User: The target is the CRISPR system Cms protein Csm2 from Clostridium.

Target sequence: MYNNNRCYDNKKKYNDTKPENRKQTNDNSEKYFRNIILRVTSLTEEYDNYIDECKKYAKYLRNEKLTTSQIRKIYSDIMNAETAIELKKLRPRLAYIIGKNENNRAKYAIRSLINILDKGIEMLNVNDNDNKEEIKSLKEFMETIVAYRKYYGDDK

Starting binder: NIILELIDGFKNPELRQFAESAFESLQKAPGLSPREKQRLMLRVIVRVDFAEEDEEEEEEEDQ

Here is the predicted structure of the unmutated complex.
């Protein structure tokens, strides 16, 4: 089916749209992913819905102008951390990224993604004997979002 | 299948062939569930994508 590929001719300077719609969409994704981000590796019956929600969220991030370069930088920070304490030490850097990008056109996307990650990091069990699946789940989430962001394309 | 669409989109034929070979190997792996196969393939896709972007940047700078 090729119908989804026909939208790029409809670009308009028309986006002084309601901030409430952006906030409500963001809140729904944040609530959903807060519940699931540390248990992705144990999903069974919920997995297909989780993938569908990841697709929708990656499309939201693209529509809010998050570039592949911007998401790659956040991805690298997450993947380079190997322990819960290393991840928790990223929280100040993630907050800095939000503040640094306050005037960026992708500010809503950056804030949304970082809020999900920060909440996941906050909830991590600090005992490394008990958190291996939680860390894998967080990293799998990040990989899935990057892959589907690329699928929807458009911006660098 | 979105994985195959992503693989077909790689511009570098060597990287595309690597991703294709990884896909075939994972499909044949007897100890992996379909979900584990998908998870590992998404990791391959992201890493190949980054490698392709890095090679394009290097070629432009070497000119």
């Amino acid at each position: 089916m090729y119908n989804n590929n026909r939208c790029y001719d409809n670009k308009k300077k028309y986006n002084d749209t309601k901030p409430e719609n952006r906030k409500q969409t963001n809140d729904n994704s944040e609530k959903y992913f807060r519940n699931i981000i540390l248990r992705v590796t144990s999903l069974t019956e919920e997995y297909d819905n989780y993938i569908d929600e990841c697709k929708k969220y990656a499309k939201y991030l693209r529509n809010e102008k998050l570039t592949t370069s911007q998401i790659r930088k956040i991805y690298s920070d997450i993947m380079n951390a190997e322990t819960a304490i290393e991840l928790k030490k990223l929280r100040p850097r993630l907050a800095y990224i939000i503040g640094k990008n306050e005037n960026n056109r992708a500010k809503y996307a950056i804030r949304s993604l970082i809020n999900i990650l920060d909440k996941g990091i906050e909830m991590l069990n600090v005992n490394d004997n008990d958190n291996k699946e939680e860390i894998k789940s967080l990293k799998e989430f990040m990989e899935t979002i990057v892959a589907y962001r690329k699928y929807y394309g458009d911006d660098k | 299948n979105i994985i195959l669409e992503l693989i077909d989109g790689f511009k570098n034929p060597e990287l595309r062939q690597f991703a294709e070979s990884a896909f075939e190997s994972l499909q044949k792996a007897p100890g992996l569930s379909p979900r584990e196969k998908q998870r590992l393939m998404l990791r391959v896709i992201v890493r190949v994508d980054f490698a392709e972007e890095d090679e394009e940047e290097e070629e432009e700078e070497d000119q």

Model: Every structure and binding effect discussed here is computed, not measured.

User: In what direction, if any, would F50D move binding to the target?

Model: Downward, the prediction says. In the starting binder, F50 on helix 3 rests against the target's R72, Y75 and V146. With aspartate, no reliable bound pose emerges. A small, charged side chain probably cannot replace a ring on this largely nonpolar patch. The starting design remains the current lead.

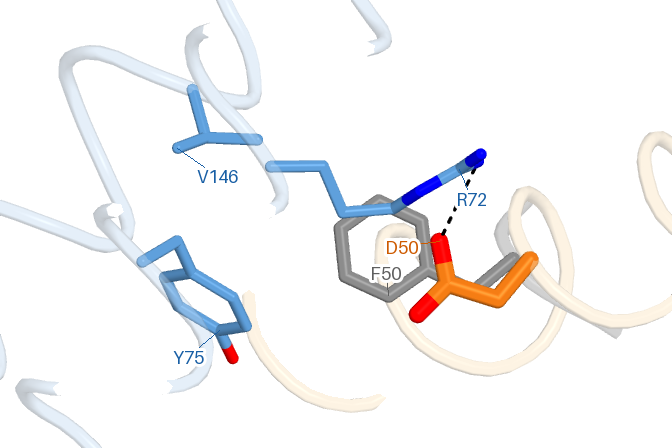
F50D beside target R72, Y75 and V146, with the old side chain gray, the new one orange and target residues blue. Only one of the repeated predictions is pictured each time, with dashes for its possible hydrogen bonds; only those that persist from model to model count as bonds in the text.

User: What's the verdict on F50N+E53L?

Model: Unfavourable, with weaker predicted binding. This removes both the ring and E53's salt bridge to target R72, and the complex is again uncertain. Losing the ring may be enough to explain it, but the pair isn't separated, and neither is kept.

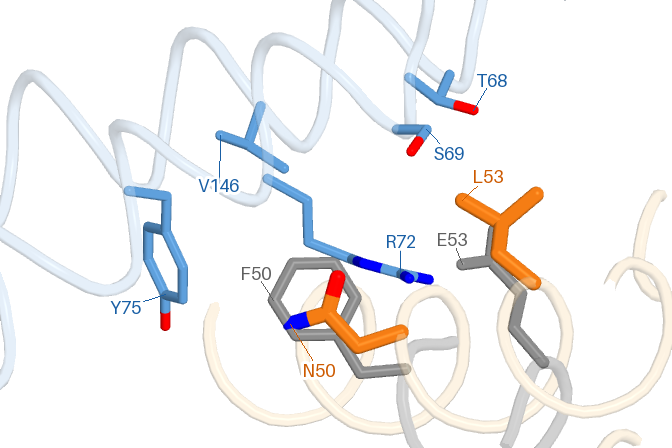
F50N+E53L near target T68, S69, R72, Y75 and V146.

User: With I2Y+E55V, is binding tightened or loosened?

Model: Greatly tightened, by the look of the model. On helix 1, I2 lay against target Y148 and Y151. Y2 keeps Y148, reaches I51, and both packs against and hydrogen-bonds to Y47, chemistry that suits a ring with a hydroxyl. Binder L6, L42 and E52 gain contacts, while D49 loses its salt bridge to target K150. Position 55 has no lasting contact before or after, so tyrosine is the likelier cause, though it isn't tested alone. Both substitutions enter the current lead.

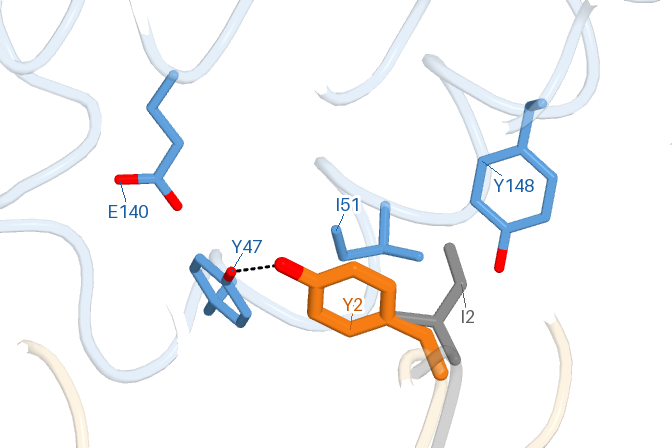
I2Y with target Y47, I51, E140 and Y148, the old binder overlaid on the new pose.

User: Does E5L+R35T+V46L improve binding?

Model: No, predicted binding is much worse. Binder E5 paired with target K55 and hydrogen-bonded to Y148. R35, on helix 3, bound target E140 and the backbone of V40, while V46 nestled against Y75, E143 and V146. The variant has no dependable pose. Lost polar anchors or crowding by L46 could be responsible, and all three are dropped.

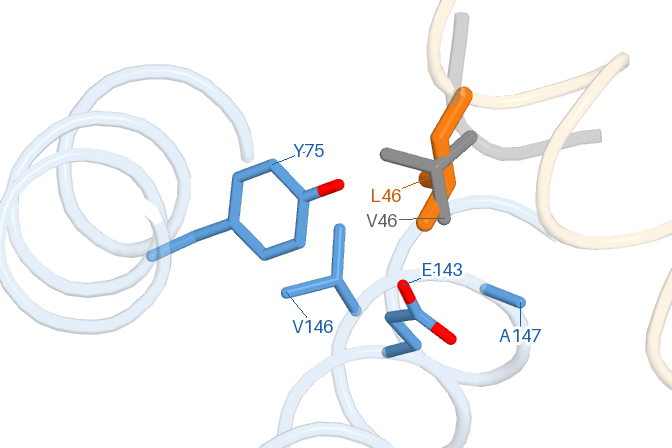
V46L among target Y75, E143, V146 and A147.

User: Which way would L42K+E52R move binding?

Model: Sharply downward in the prediction. On helix 3, L42 packed against target E143 and T144, and E52 formed a salt bridge with K150. The model now cannot place the binder with confidence. Plausibly lysine is hard to bury at 42, and arginine at 52 repels K150. The current lead stands.

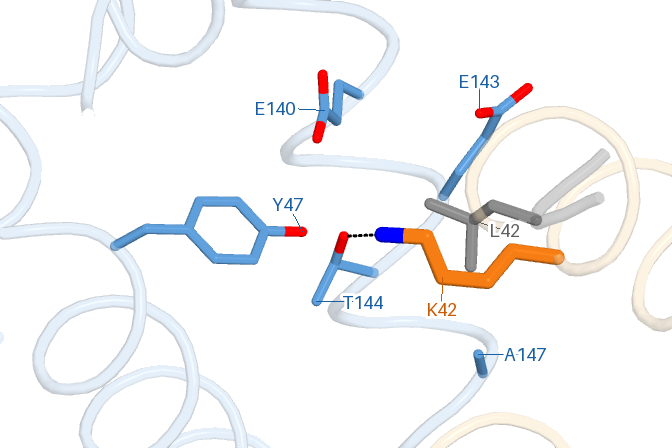
L42K near target Y47, E140, E143, T144 and A147.

User: What's the verdict on E53V+E58A+E61A?

Model: Favourable: computed binding improves. E53 gives up a hydrogen bond to target T68 and a salt bridge to R72. V53 instead packs against T68 and K150, and binder F50 now reaches T68 too. Positions 58 and 61, further along helix 3, hold no steady contact either way. Snugger packing may outweigh the lost bonds, although the credit is shared. All three are carried forward.

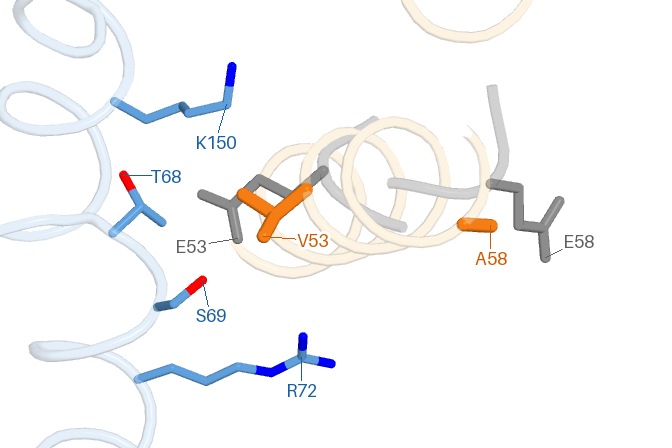
E53V and E58A with target T68, S69, R72 and K150.

User: Does R35Y+R39K+V46L tighten or loosen binding?

Model: It is predicted to loosen it greatly, leaving no trustworthy pose. Tyrosine cannot make R35's salt bridge to target E140. R39 also lay against E140, and V46's site changes too. Both variants carrying L46 also replace R35, so I can't tell which matters more. None is kept.

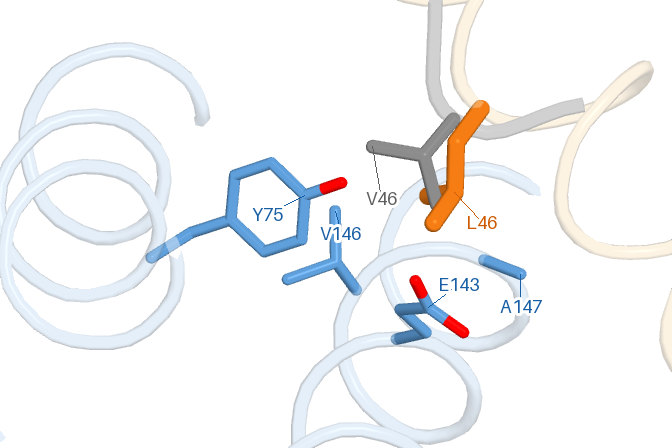
V46L beside target Y75, E143, V146 and A147.

User: Does A29M improve binding?

Model: Yes, according to the prediction. Position 29 is in a binder loop, and neither residue makes a lasting contact with the target, so the contacts don't explain the gain. M29 joins the current lead.

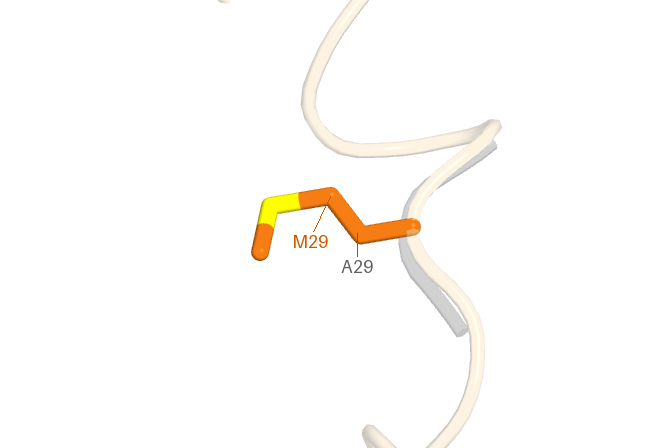
A29M, with no target residue near enough to draw.

User: In what direction would L6F move binding?

Model: Steeply downward, as modelled. Like leucine, F6 on helix 1 touches target A147, Y148 and Y151. But binder Y2 loses its packing on Y47 and I51, and E5 loses its salt bridge to K55. The bulkier ring probably nudges the helix out of place, and a regained bridge from D49 to target K150 doesn't compensate. L6 stays.

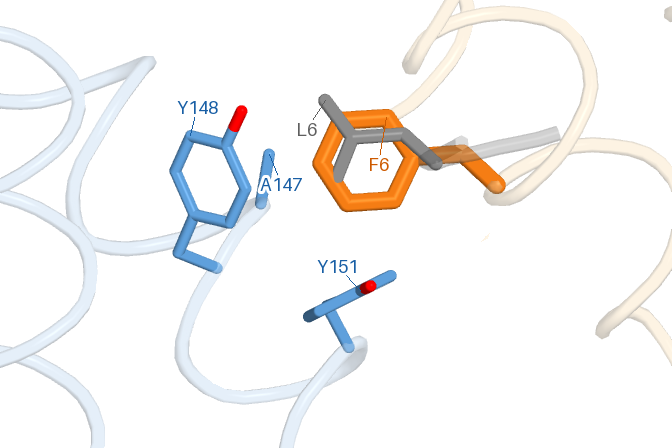
L6F against target A147, Y148 and Y151.

User: And the verdict on D54Q+E57T?

Model: Very unfavourable, with much weaker binding expected. On helix 3, D54 formed a salt bridge with target R72, and E57 hydrogen-bonded to S69. Neither replacement holds a contact. Binder F50 and V53 also slip off T68, and F50 off V146, suggesting that the acids help seat this stretch of helix. Both acids are retained.

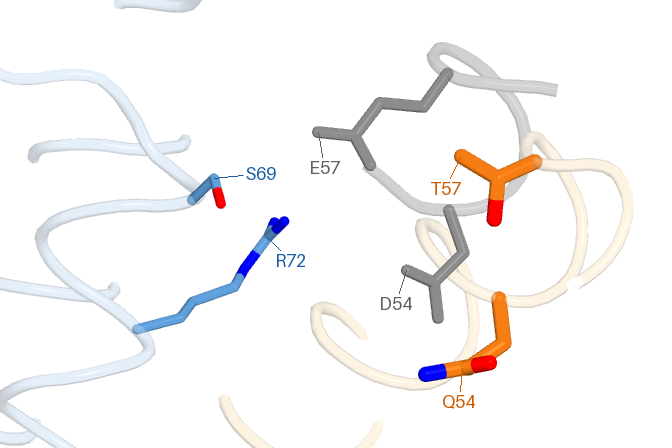
D54Q+E57T near target S69 and R72.

User: With G9N+D54N, is binding tightened or loosened?

Model: Much loosened, going by the prediction. G9 on helix 1 only grazed target Y151, whereas N9 packs on it and hydrogen-bonds to its backbone. N54, however, offers R72 only a neutral hydrogen bond, and F50 and V53 again leave T68. Binder E56 also loses its bridge to K150. The missing charge at 54 is a recurring suspect, though N9 may contribute. The current lead is unchanged.

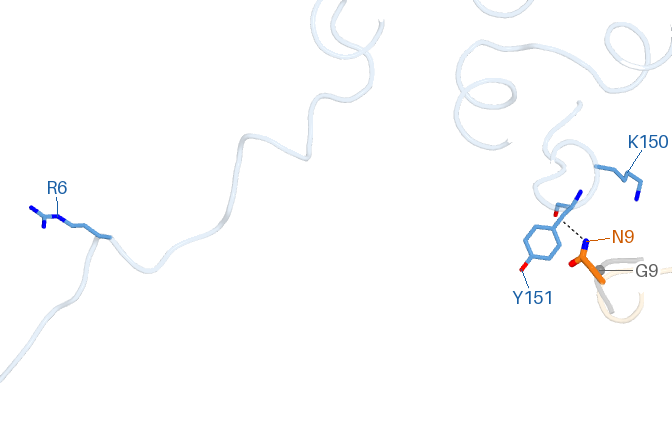
G9N beside target R6, K150 and Y151.

User: Does R39H+R43Q+F50W improve binding?

Model: No, it comes out far worse in the model. H39 still lies against target E140, and both H39 and Q43 hydrogen-bond to E143, but R43's salt bridge there is gone. W50 keeps R72 and Y75 while losing T68 and V146. This acidic patch probably prefers positive partners, and tryptophan may fit less neatly than phenylalanine. The set is discarded.

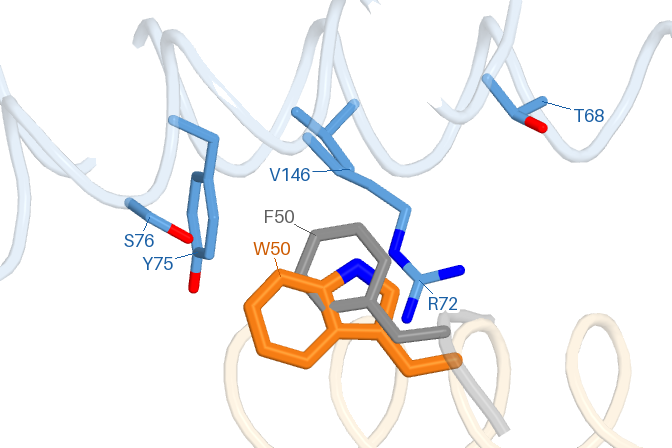
F50W among target T68, R72, Y75, S76 and V146.

User: Where would F50I+D54N+E56N take binding?

Model: A long way down, by prediction. Of F50's target partners, I50 keeps only Y75. N54 and N56 lose the salt bridges to R72 and K150. Being hydrophobic seems insufficient to reproduce the ring's reach, though the lost charges prevent blaming isoleucine alone. Nothing carries over.

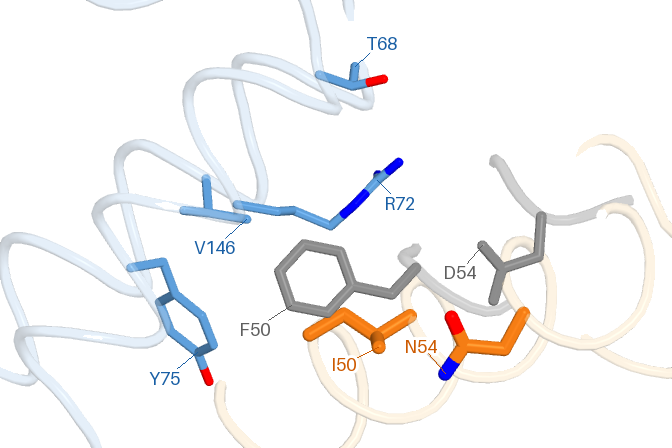
F50I and D54N with target T68, R72, Y75 and V146.

User: What's the verdict on Q38E?

Model: Strongly unfavourable for predicted binding. Q38 on helix 3 packed against target Y47 and hydrogen-bonded to it. E38 keeps only the hydrogen bond, while binder Y2 loses its packing on Y47, and L42 comes away from E143 and T144. Despite new contacts elsewhere, a negative charge appears to unsettle this cluster. Q38 stays.

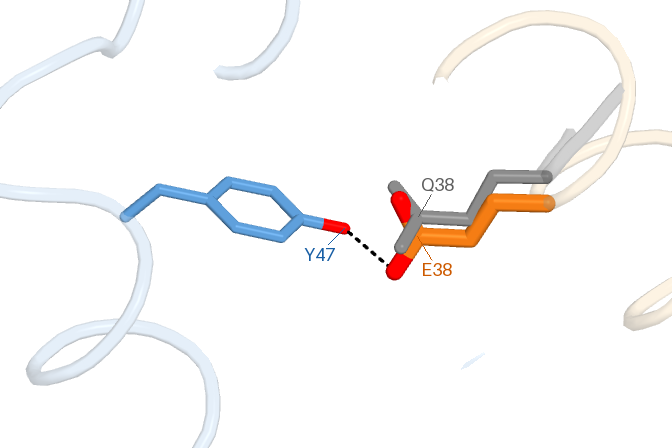
Q38E next to target Y47.

User: Is binding tightened or loosened by S21R+D49A?

Model: Tightened, the computation suggests. Position 21, on helix 2, has no steady target contact as either residue. On helix 3, A49 packs against target K150 as D49 did, and binder E5 gains a hydrogen bond to Y151. The acid at 49 looks dispensable, perhaps because E52 and E56 already pair with K150, but the contacts don't settle which substitution helps. Both enter the current lead.

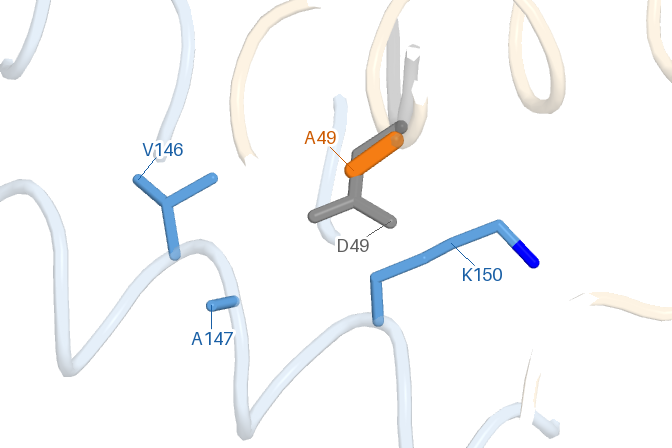
D49A near target V146, A147 and K150.

User: Does L6I+L42V improve binding?

Model: No, it is expected to make binding much worse. I6 loses target Y148, and V42 loses T144. Binder Y2's packing on Y47 and E5's hydrogen bond to Y148 also go. Both replacements branch close to the backbone and probably fill these sites less well than leucine. The leucines stay.

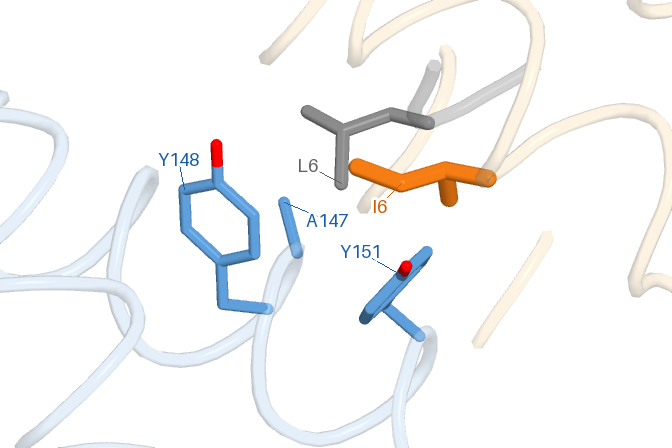
L6I against target A147, Y148 and Y151.

User: Which design is best overall?

Model: The one carrying I2Y+S21R+A29M+D49A+E53V+E55V+E58A+E61A. It is predicted to bind far better than the start, with a confidently modelled interface.

Its sequence: NYILELIDGFKNPELRQFAERAFESLQKMPGLSPREKQRLMLRVIVRVAFAEVDVEEAEEADQ

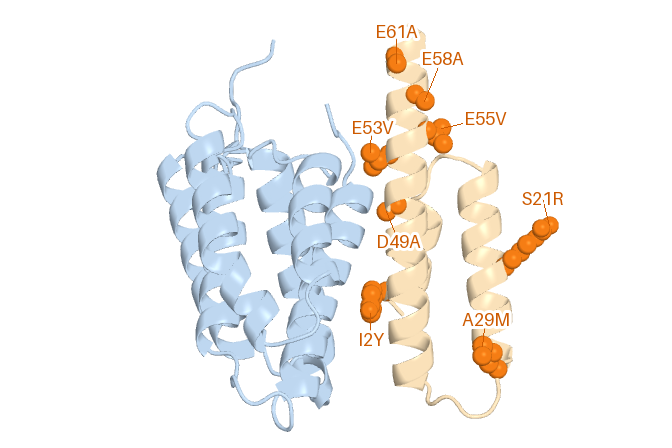
The final complex, with the target pale blue, the binder pale orange and side chains that differ from the start as orange spheres.

User: So what does this target want from a binder?

Model: The predictions favor closely fitted packing from helices 1 and 3, flanked by complementary charges. On helix 1, that means tyrosine at 2 for target Y47, I51 and Y148, glutamate at 5 for K55, and leucine at 6 for A147, Y148 and Y151. On helix 3, it means neutral glutamine at 38, leucine at 42, valine at 46 and 53, and phenylalanine at 50, spanning target T68, R72, Y75 and V146. Arginines at 35, 39 and 43 face the target's acidic E140 and E143. Acids at 52 and 56 meet its K150, at 54 its R72, and at 57 its S69.

The predictions argue against replacing F50, reshaping L6, charging position 38 or neutralizing D54. Not every salt bridge is needed, since positions 49 and 53 do well with small nonpolar residues. Only F50D, A29M, L6F and Q38E are tested singly, so the other preferences are inferred from contacts and combined substitutions.